# A nanobody against a bacterial PRC-barrel domain

The target was a bacterial PRC-barrel domain-containing protein.

Target sequence: MSDYKLDGNYLRDRRGIKIGRIDGKYIRDGKSTIVGRIDDKYIRDSHGIKIADFDGTYIKDKRGVKIGTIDDVHKSINGVGGISLVALWILFVR

Starting nanobody, numbered sequentially along the chain: QVQLVESGGGLVQAEGSLRLSCLVSGDYSDLAPMGWYRQAPGKQREFVARITYIGYARYADSVRGRFTISKDNSKKTLYLQMGSLQPEDTAVYYCRLKLTKAYWGQGTQVTVSS

The predicted pose of the binder on its target:
């Protein structure tokens, strides 16, 4: 059973607390502070620096090392999504 | 290669405080999730605390409110501030970094006397 749920654009923990939010190309925390950014296949920190990429299956860090798969994300987060869901996983869950 | 070296353990009286440090060397520390685990004699290793890349912290229920995990990326150091220590907190504490596989430090002993 997943410990997290994507409810609309909100990431909720097991207690139902909104800990993150997808806002277009921005990922925000529970205080609406930008904590990450996404473009195409790249996941970036709040300063725009690439921290990972996602090719539809594999998640790799900036050195090309596999750090997970979309299956790993779905084991942790109940919800549908692409790179935005992966970004939530990297920033708040893994 | 990634190496983890814990320090800061010791003997402390109940209700006391300690701060553990974990120095990380190698190329993978900035992105990887990091955390603390502990193992008391005769028990399984158990989760204590974890911190994500952005600094979001999670805690085992048994330590919530008493322990604080933090990270200083410029010093490549993970910290565990332990307050209100009880004899049940006596254990070897391990720093963990997860990449494709888990990397562990050697552990640091924390002993809480009554």
């Amino acid at each position: 059973m997943s410990d997290y749920k994507l409810d609309g654009n909100y990431l909720r923990d097991r207690r139902g607390i909104k800990i993150g939010r997808i806002d277009g190309k921005y990922i925000r925390d529970g205080k609406s502070t930008i904590v990450g950014r996404i473009d195409d296949k790249y996941i970036r920190d709040s300063h725009g620096i690439k921290i990972a990429d996602f090719d539809g299956t594999y998640i790799k860090d900036k050195r090309g090392v596999k750090i997970g798969t979309i299956d790993d994300v779905h084991k942790s987060i109940n919800g549908v999504g692409g790179i935005s869901l992966v970004a939530l996983w990297i920033l708040f869950v893994r | 290669q990634v190496q983890l070296v814990e320090s800061g353990g010791g003997l402390v009286q109940a209700e006391g405080s300690l701060r553990l440090s974990c120095l990380v060397s190698g190329d993978y520390s900035d992105l990887a999730p990091m955390g603390w685990y502990r193992q008391a004699p005769g028990k399984q290793r158990e989760f204590v605390a974890r911190i994500t890349y952005i600094g979001y912290a999670r805690y085992a229920d048994s330590v919530r409110g008493r322990f604080t995990i933090s990270k200083d990326n410029s010093k490549k150091t993970l910290y565990l501030q332990m307050g209100s220590l009880q004899p049940e907190d006596t254990a070897v504490y391990y720093c963990r970094l997860k990449l494709t596989k888990a990397y562990w430090g050697q552990g640091t002993q924390v002993t809480v006397s009554s």

Nothing was measured experimentally: all structures and binding effects were predicted by computation.

## CDR2 and the target's C-terminus

The first variant carried Arg50Tyr in CDR2, replacing an arginine that only grazed target Val93. As a result, predicted affinity decreased. The complex could not be modelled with confidence, so the cause was unclear, though a rigid, neutral ring may have been a poor substitute for a flexible cation. The starting nanobody remained the template, the best design so far on which each variant was built.

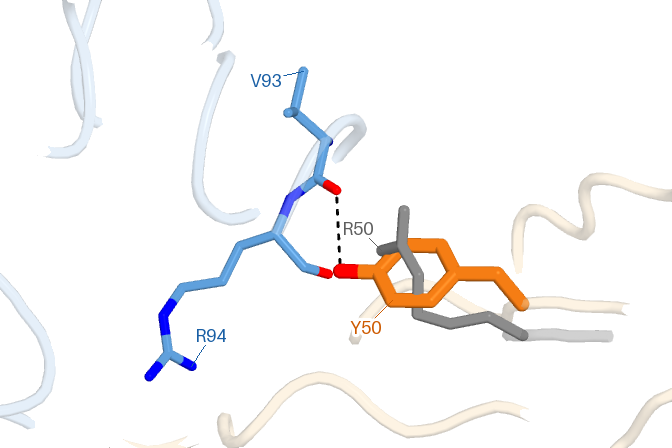
Arg50Tyr near target Val93 and Arg94, with the old side chain gray, the new one orange and target residues blue. In every panel, a dashed line is a polar contact in that particular model; the description keeps to bonds found in a majority of the models.

Thr52Leu replaced a CDR2 threonine that hydrogen-bonded to the backbone of target Leu91 and lay against target Phe92. The variant was expected to bind about as tightly as the template and was not kept. Leucine retained the Phe92 contact but lost the hydrogen bond. Changes elsewhere may have compensated, as binder Tyr56 traded packing against target Ile19 for a hydrogen bond to target Asp29.

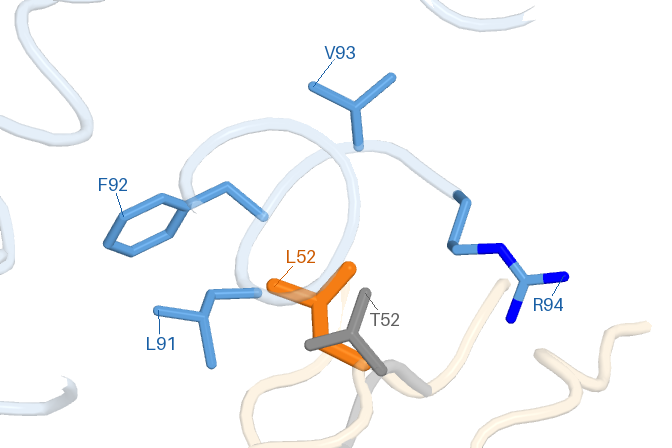
Thr52Leu beside target Leu91, Phe92, Val93 and Arg94.

## CDR1 and the CDR2 tyrosines

Pro33Gly removed a CDR1 proline that rested against the target's terminal Arg94. With it applied, predicted binding was greatly enhanced, and the variant became the template. Glycine hardly reached Arg94, but binder Thr52 now met target Val93 and binder Leu99 met target Ile67, while binder Leu31 left target Ile51 and Asp61. Freeing the backbone from the proline ring probably let the loops settle more favorably.

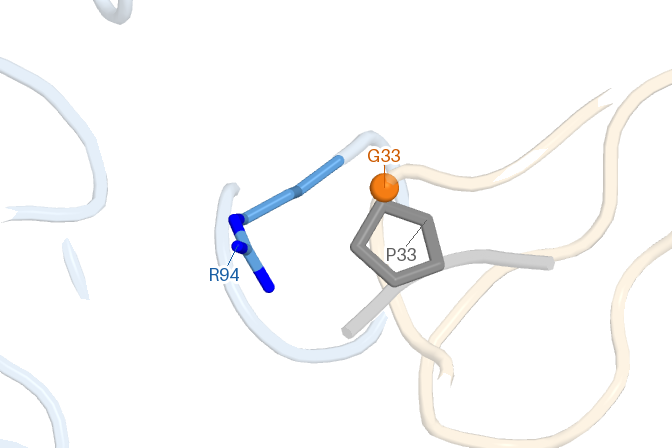
Pro33Gly next to target Arg94.

Tyr53Asp/Tyr56Thr changed both CDR2 tyrosines. Tyr53 had packed against target Ile51 and Leu91, whereas Tyr56 only brushed target Tyr4, Asp13 and Phe92. Modelled binding moved sharply downward from the template, and the pair was discarded. Asp53 found no lasting partner, Thr56 made only marginal contact, and the nanobody shifted, parting its Ile54 from target Phe92. Placing a carboxylate by a hydrophobic patch was a plausible cause, although neither substitution was tested alone.

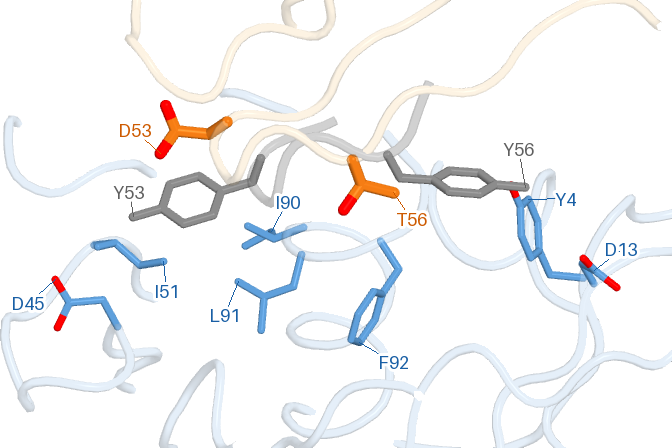
Tyr53Asp/Tyr56Thr among target residues including Tyr4, Ile51, Leu91 and Phe92.

Tyr28Arg replaced a CDR1 tyrosine at the fringe of target Asp61 and Arg63. Computed affinity held, and the template was unchanged. The arginine formed a salt bridge with target Asp61 but also approached target Arg94, so attraction and repulsion may have roughly cancelled.

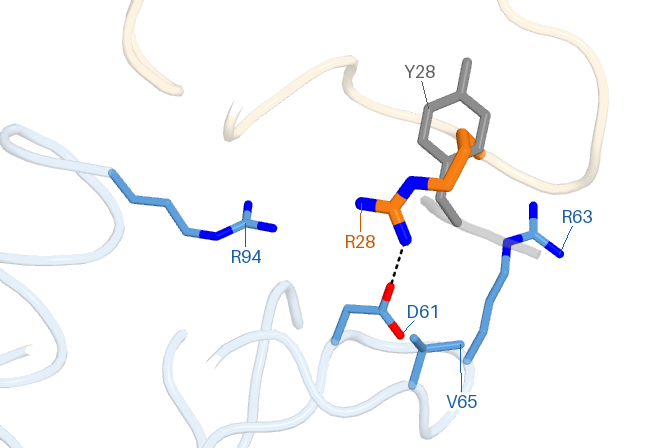
Tyr28Arg with target Asp61, Arg63, Val65 and Arg94.

Tyr28Gln/Tyr53Thr altered that same peripheral tyrosine along with the one covering target Ile51 and Leu91. This variant was expected to bind more weakly than the template and was set aside. Gln28 skimmed target Arg63, and Thr53 scarcely reached target Ile90 and Arg94. Lost packing at position 53 seemed the likelier cause, since Tyr28 had little contact to lose.

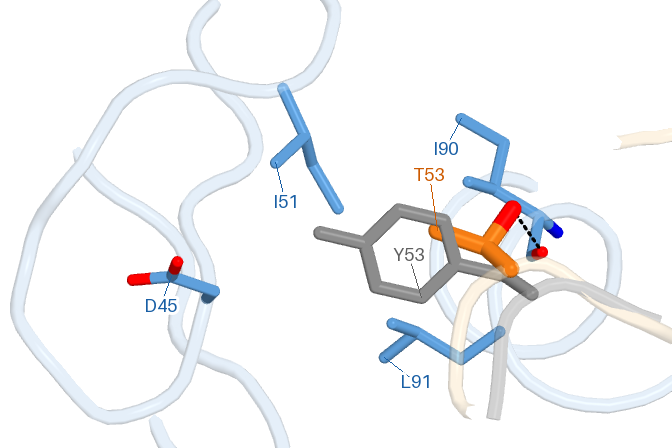
Tyr53Thr, from the paired substitution, with target Asp45, Ile51, Ile90 and Leu91.

Tyr53Thr was then made alone, again taking the ring away from target Ile51 and Leu91. Predicted binding was reduced, so this substitution was enough to incur a penalty, and Tyr53 stayed. Threonine gained a hydrogen bond to the backbone of target Ile90, which apparently could not repay the loss of a broad aromatic surface.

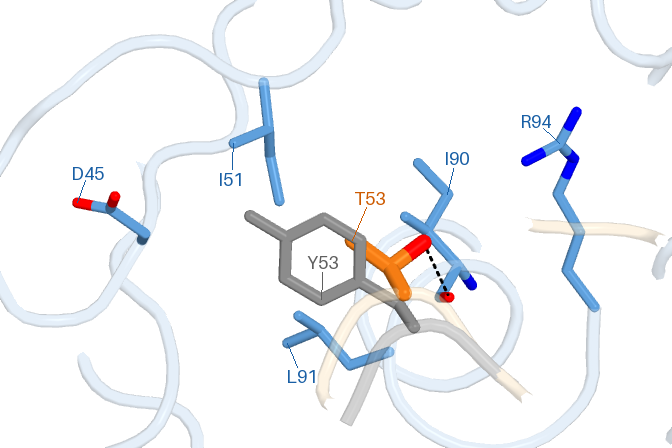
Tyr53Thr alone, with target Asp45, Ile51, Ile90, Leu91 and Arg94.

## Around target Val93 and Arg94

Ala32Glu put a long acidic side chain in CDR1, where alanine had lightly touched target Arg94. Per the model, binding moved steeply downward, and the variant was dropped. No reliable arrangement of the complex emerged, leaving no contacts to explain the loss. A nearby opposite charge was evidently no guarantee of a gain.

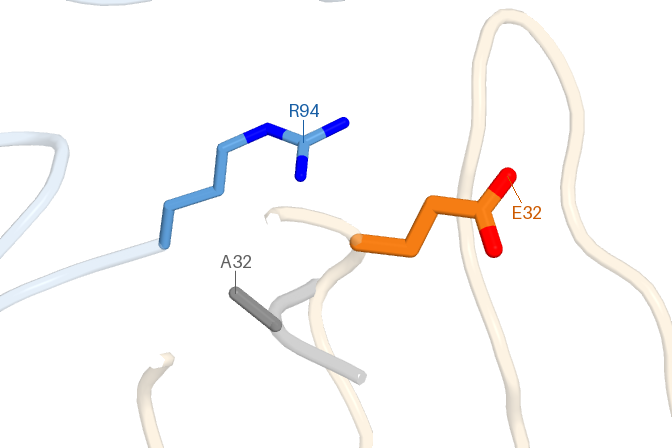
Ala32Glu near target Arg94.

Ala32Leu exchanged the same alanine, at the edge of target Arg94, for a bulky hydrophobic residue. Predicted affinity decreased greatly, and alanine was retained. Leucine itself made little contact. Although binder Tyr56 gained packing against target Phe92, binder Thr52 lost target Val93 and binder Tyr53 lost target Leu91, suggesting that the added bulk disturbed the seating of CDR2.

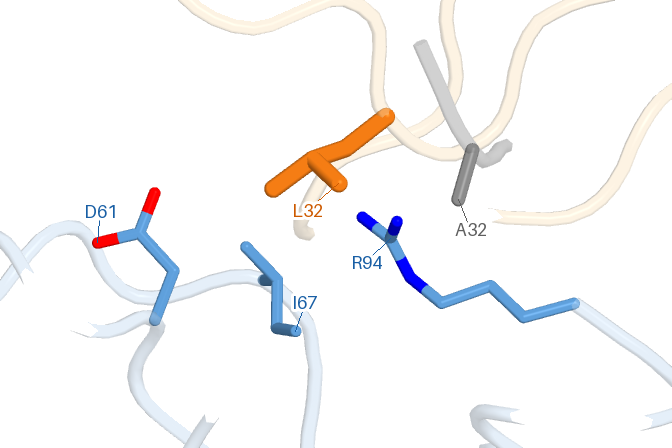
Ala32Leu with target Asp61, Ile67 and Arg94.

Arg50Lys changed an arginine that, in this template, hydrogen-bonded to the backbone of target Val93. The variant was expected to bind about as tightly and was not adopted. Lysine made the same bond. Together with the tyrosine result, this suggested that the position suited a flexible, positively charged hydrogen-bond donor.

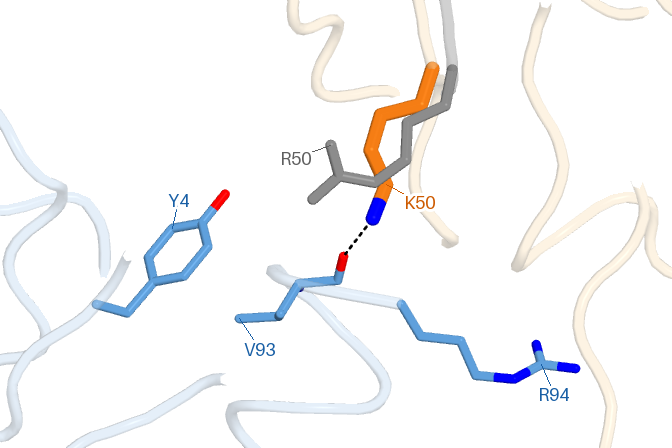
Arg50Lys with target Tyr4, Val93 and Arg94.

## CDR3 and the edges of the interface

Tyr28Ala/Leu99Ile trimmed the tyrosine bordering target Asp61 and Arg63 and reshaped a CDR3 leucine that lay against target Ile67. With both applied, modelled binding was much reduced, and neither was kept. Ala28 had no persistent contact, while Ile99 still met Ile67. The contacts did not explain so large a loss, which could not be assigned to either substitution.

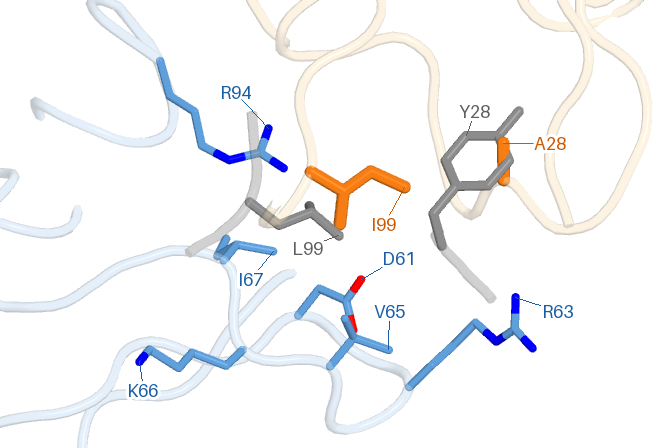
Tyr28Ala/Leu99Ile with target residues including Asp61, Arg63, Lys66 and Ile67.

Tyr56Leu replaced the CDR2 tyrosine that sat loosely by target Tyr4, Asp13 and Phe92. Computed binding moved upward, and this variant became the template. Leucine made only glancing contact with target Ile19 and Phe92, but nearby binder Ile54 gained packing against target Val35. A smaller nonpolar side chain may have let the loop fit this hydrophobic surface more closely.

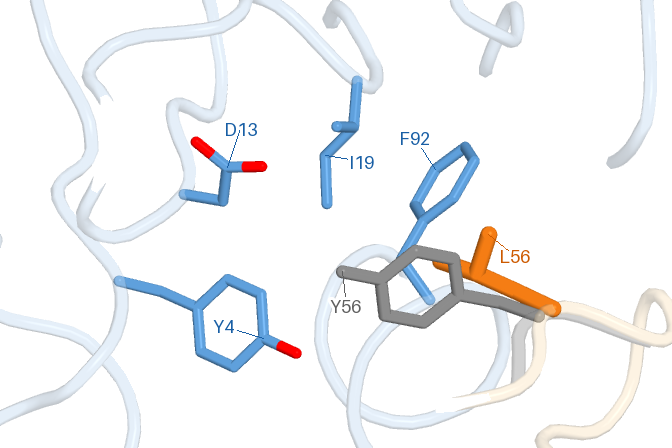
Tyr56Leu with target Tyr4, Asp13, Ile19 and Phe92.

Ala32Pro altered an alanine whose backbone now hydrogen-bonded to target Arg94. As a result, predicted affinity fell far below that of the template, which was retained. The binding geometry was too uncertain to interpret. Proline lacks an amide hydrogen and restricts the backbone, and either property could have disrupted this part of CDR1.

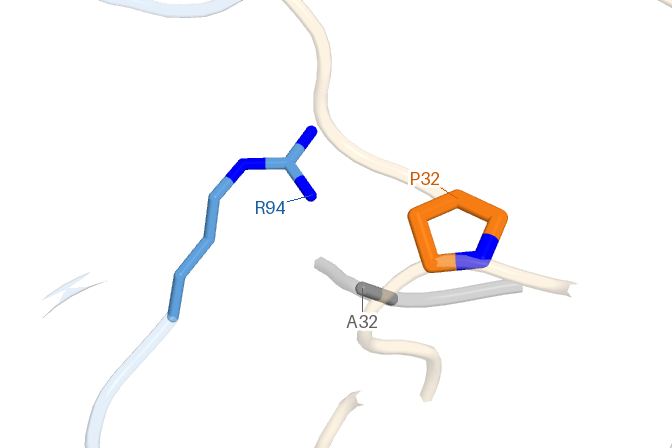
Ala32Pro beside target Arg94.

Arg58Val/Thr100Val changed CDR2 and CDR3 together. Arg58 had formed a salt bridge with target Asp3 and both hydrogen-bonded to and leaned on target Tyr4, but it lay close to target Arg14. Thr100 had rested against target Lys66. The variant was expected to bind more tightly and became the template. Val58 barely reached Tyr4, whereas Val100 contacted both Lys66 and Gly68 of the target. Broader packing, relief of repulsion at position 58, or both could have contributed, even though binder Arg64 now approached the like-charged target Arg15.

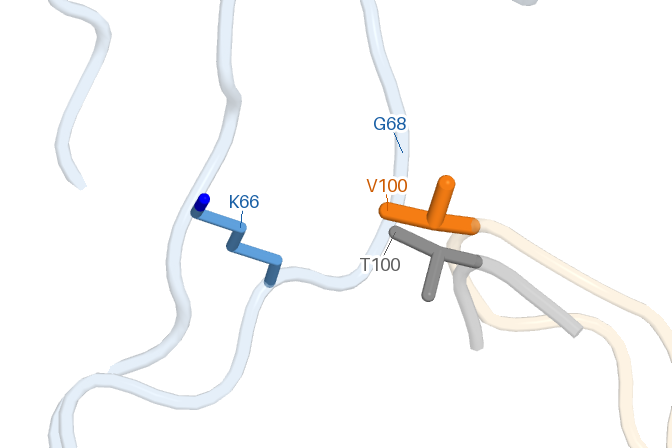
Thr100Val with target Lys66 and Gly68.

## The loops facing the target's terminal residues

Ala32Asp introduced a short acidic side chain where alanine made only faint contact with target Arg94. Predicted binding was maintained, and the template stood. Aspartate likewise hardly engaged Arg94. Binder Tyr28 gained contact with target Val65, while binder Ser29 lost a hydrogen bond to target Asp61. Aspartate may have fitted more easily than the longer glutamate or the bulkier leucine, although those were tested on an earlier template.

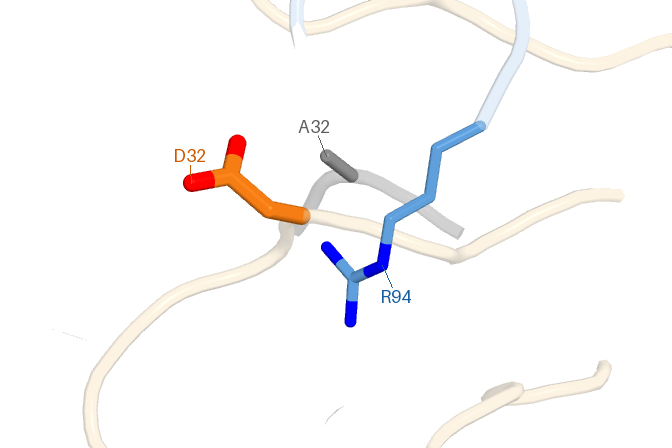
Ala32Asp next to target Arg94.

Thr52Ile replaced the CDR2 threonine that now nestled against target Phe92 and Val93. Per the model, binding moved downward, so threonine stayed. Isoleucine kept only the Phe92 contact, perhaps because it was too large to sit against both. Leucine may have been tolerated earlier because the starting nanobody had no such Val93 contact to lose.

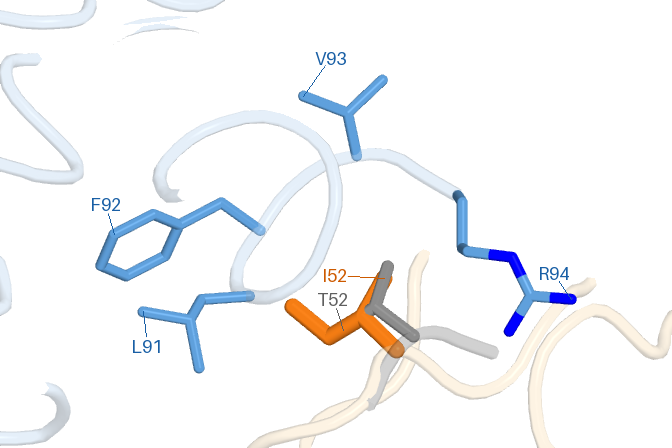
Thr52Ile beside target Leu91, Phe92, Val93 and Arg94.

Ala32Asp/Lys101Arg changed the alanine near target Arg94 together with a CDR3 lysine that had no stable partner on the target. Computed affinity held, and the pair was not carried forward. Arg101 also stayed unengaged, and the nanobody again gained contact with target Val65 while losing a hydrogen bond to target Asp61. Exchanging one cation for another outside the contact surface apparently mattered little.

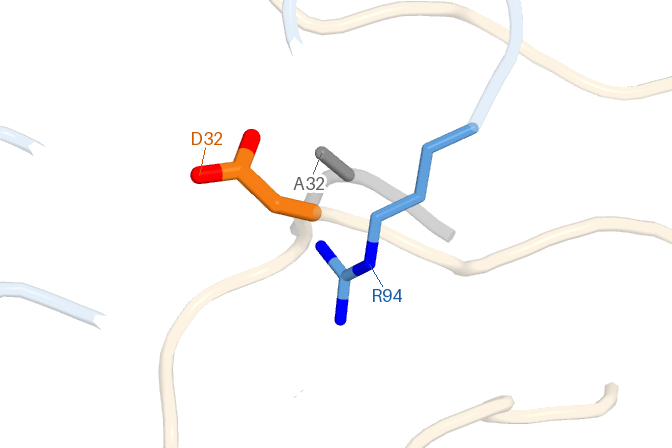
Ala32Asp, from the paired substitution, near target Arg94.

## The interface as a whole

The best design was Pro33Gly/Tyr56Leu/Arg58Val/Thr100Val. It was predicted to bind far better than the starting nanobody, and its interface was modelled with confidence.

Final sequence: QVQLVESGGGLVQAEGSLRLSCLVSGDYSDLAGMGWYRQAPGKQREFVARITYIGLAVYADSVRGRFTISKDNSKKTLYLQMGSLQPEDTAVYYCRLKLVKAYWGQGTQVTVSS

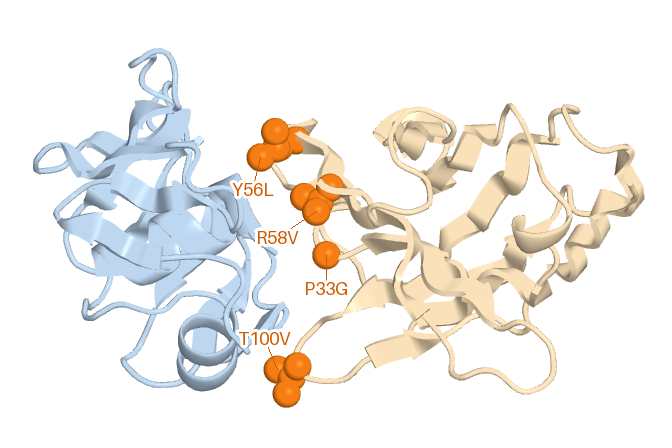
The final complex, with the target pale blue, the binder pale orange and side chains that differ from the start as orange spheres.

The predictions favored a largely hydrophobic CDR2 against the target's terminal helix and nearby strands. This meant a compact Thr52 against target Phe92 and Val93, an aromatic Tyr53 over target Ile51 and Leu91, and an aliphatic Leu56 by target Ile19. Binder Ile54, never varied, contacted target Val35, Leu91 and Phe92 and shared a backbone hydrogen bond with Leu91. At binder position 50, either arginine or lysine served to bond with the backbone of target Val93.

In CDR3, Leu99 and Val100 formed a second nonpolar patch along target Lys66 to Gly68, with valines at binder positions 58 and 100 favored as a pair. Salt bridges joined binder Lys98 to target Asp72 and binder Asp61 to target Arg14, though neither was tested. In CDR1, the backbone of Tyr28 bonded to target Arg63, Ser29 bonded to target Asp61, and the predictions favored glycine at position 33 with alanine or aspartate at 32.

The predictions disfavored glutamate, leucine or proline at binder position 32, tyrosine at 50, isoleucine at 52, small polar residues at 53, and the Tyr28Ala/Leu99Ile pair. Overall, they favored loops that could settle onto the target's nonpolar surfaces, and an added hydrogen bond or salt bridge was not in itself enough to improve a design.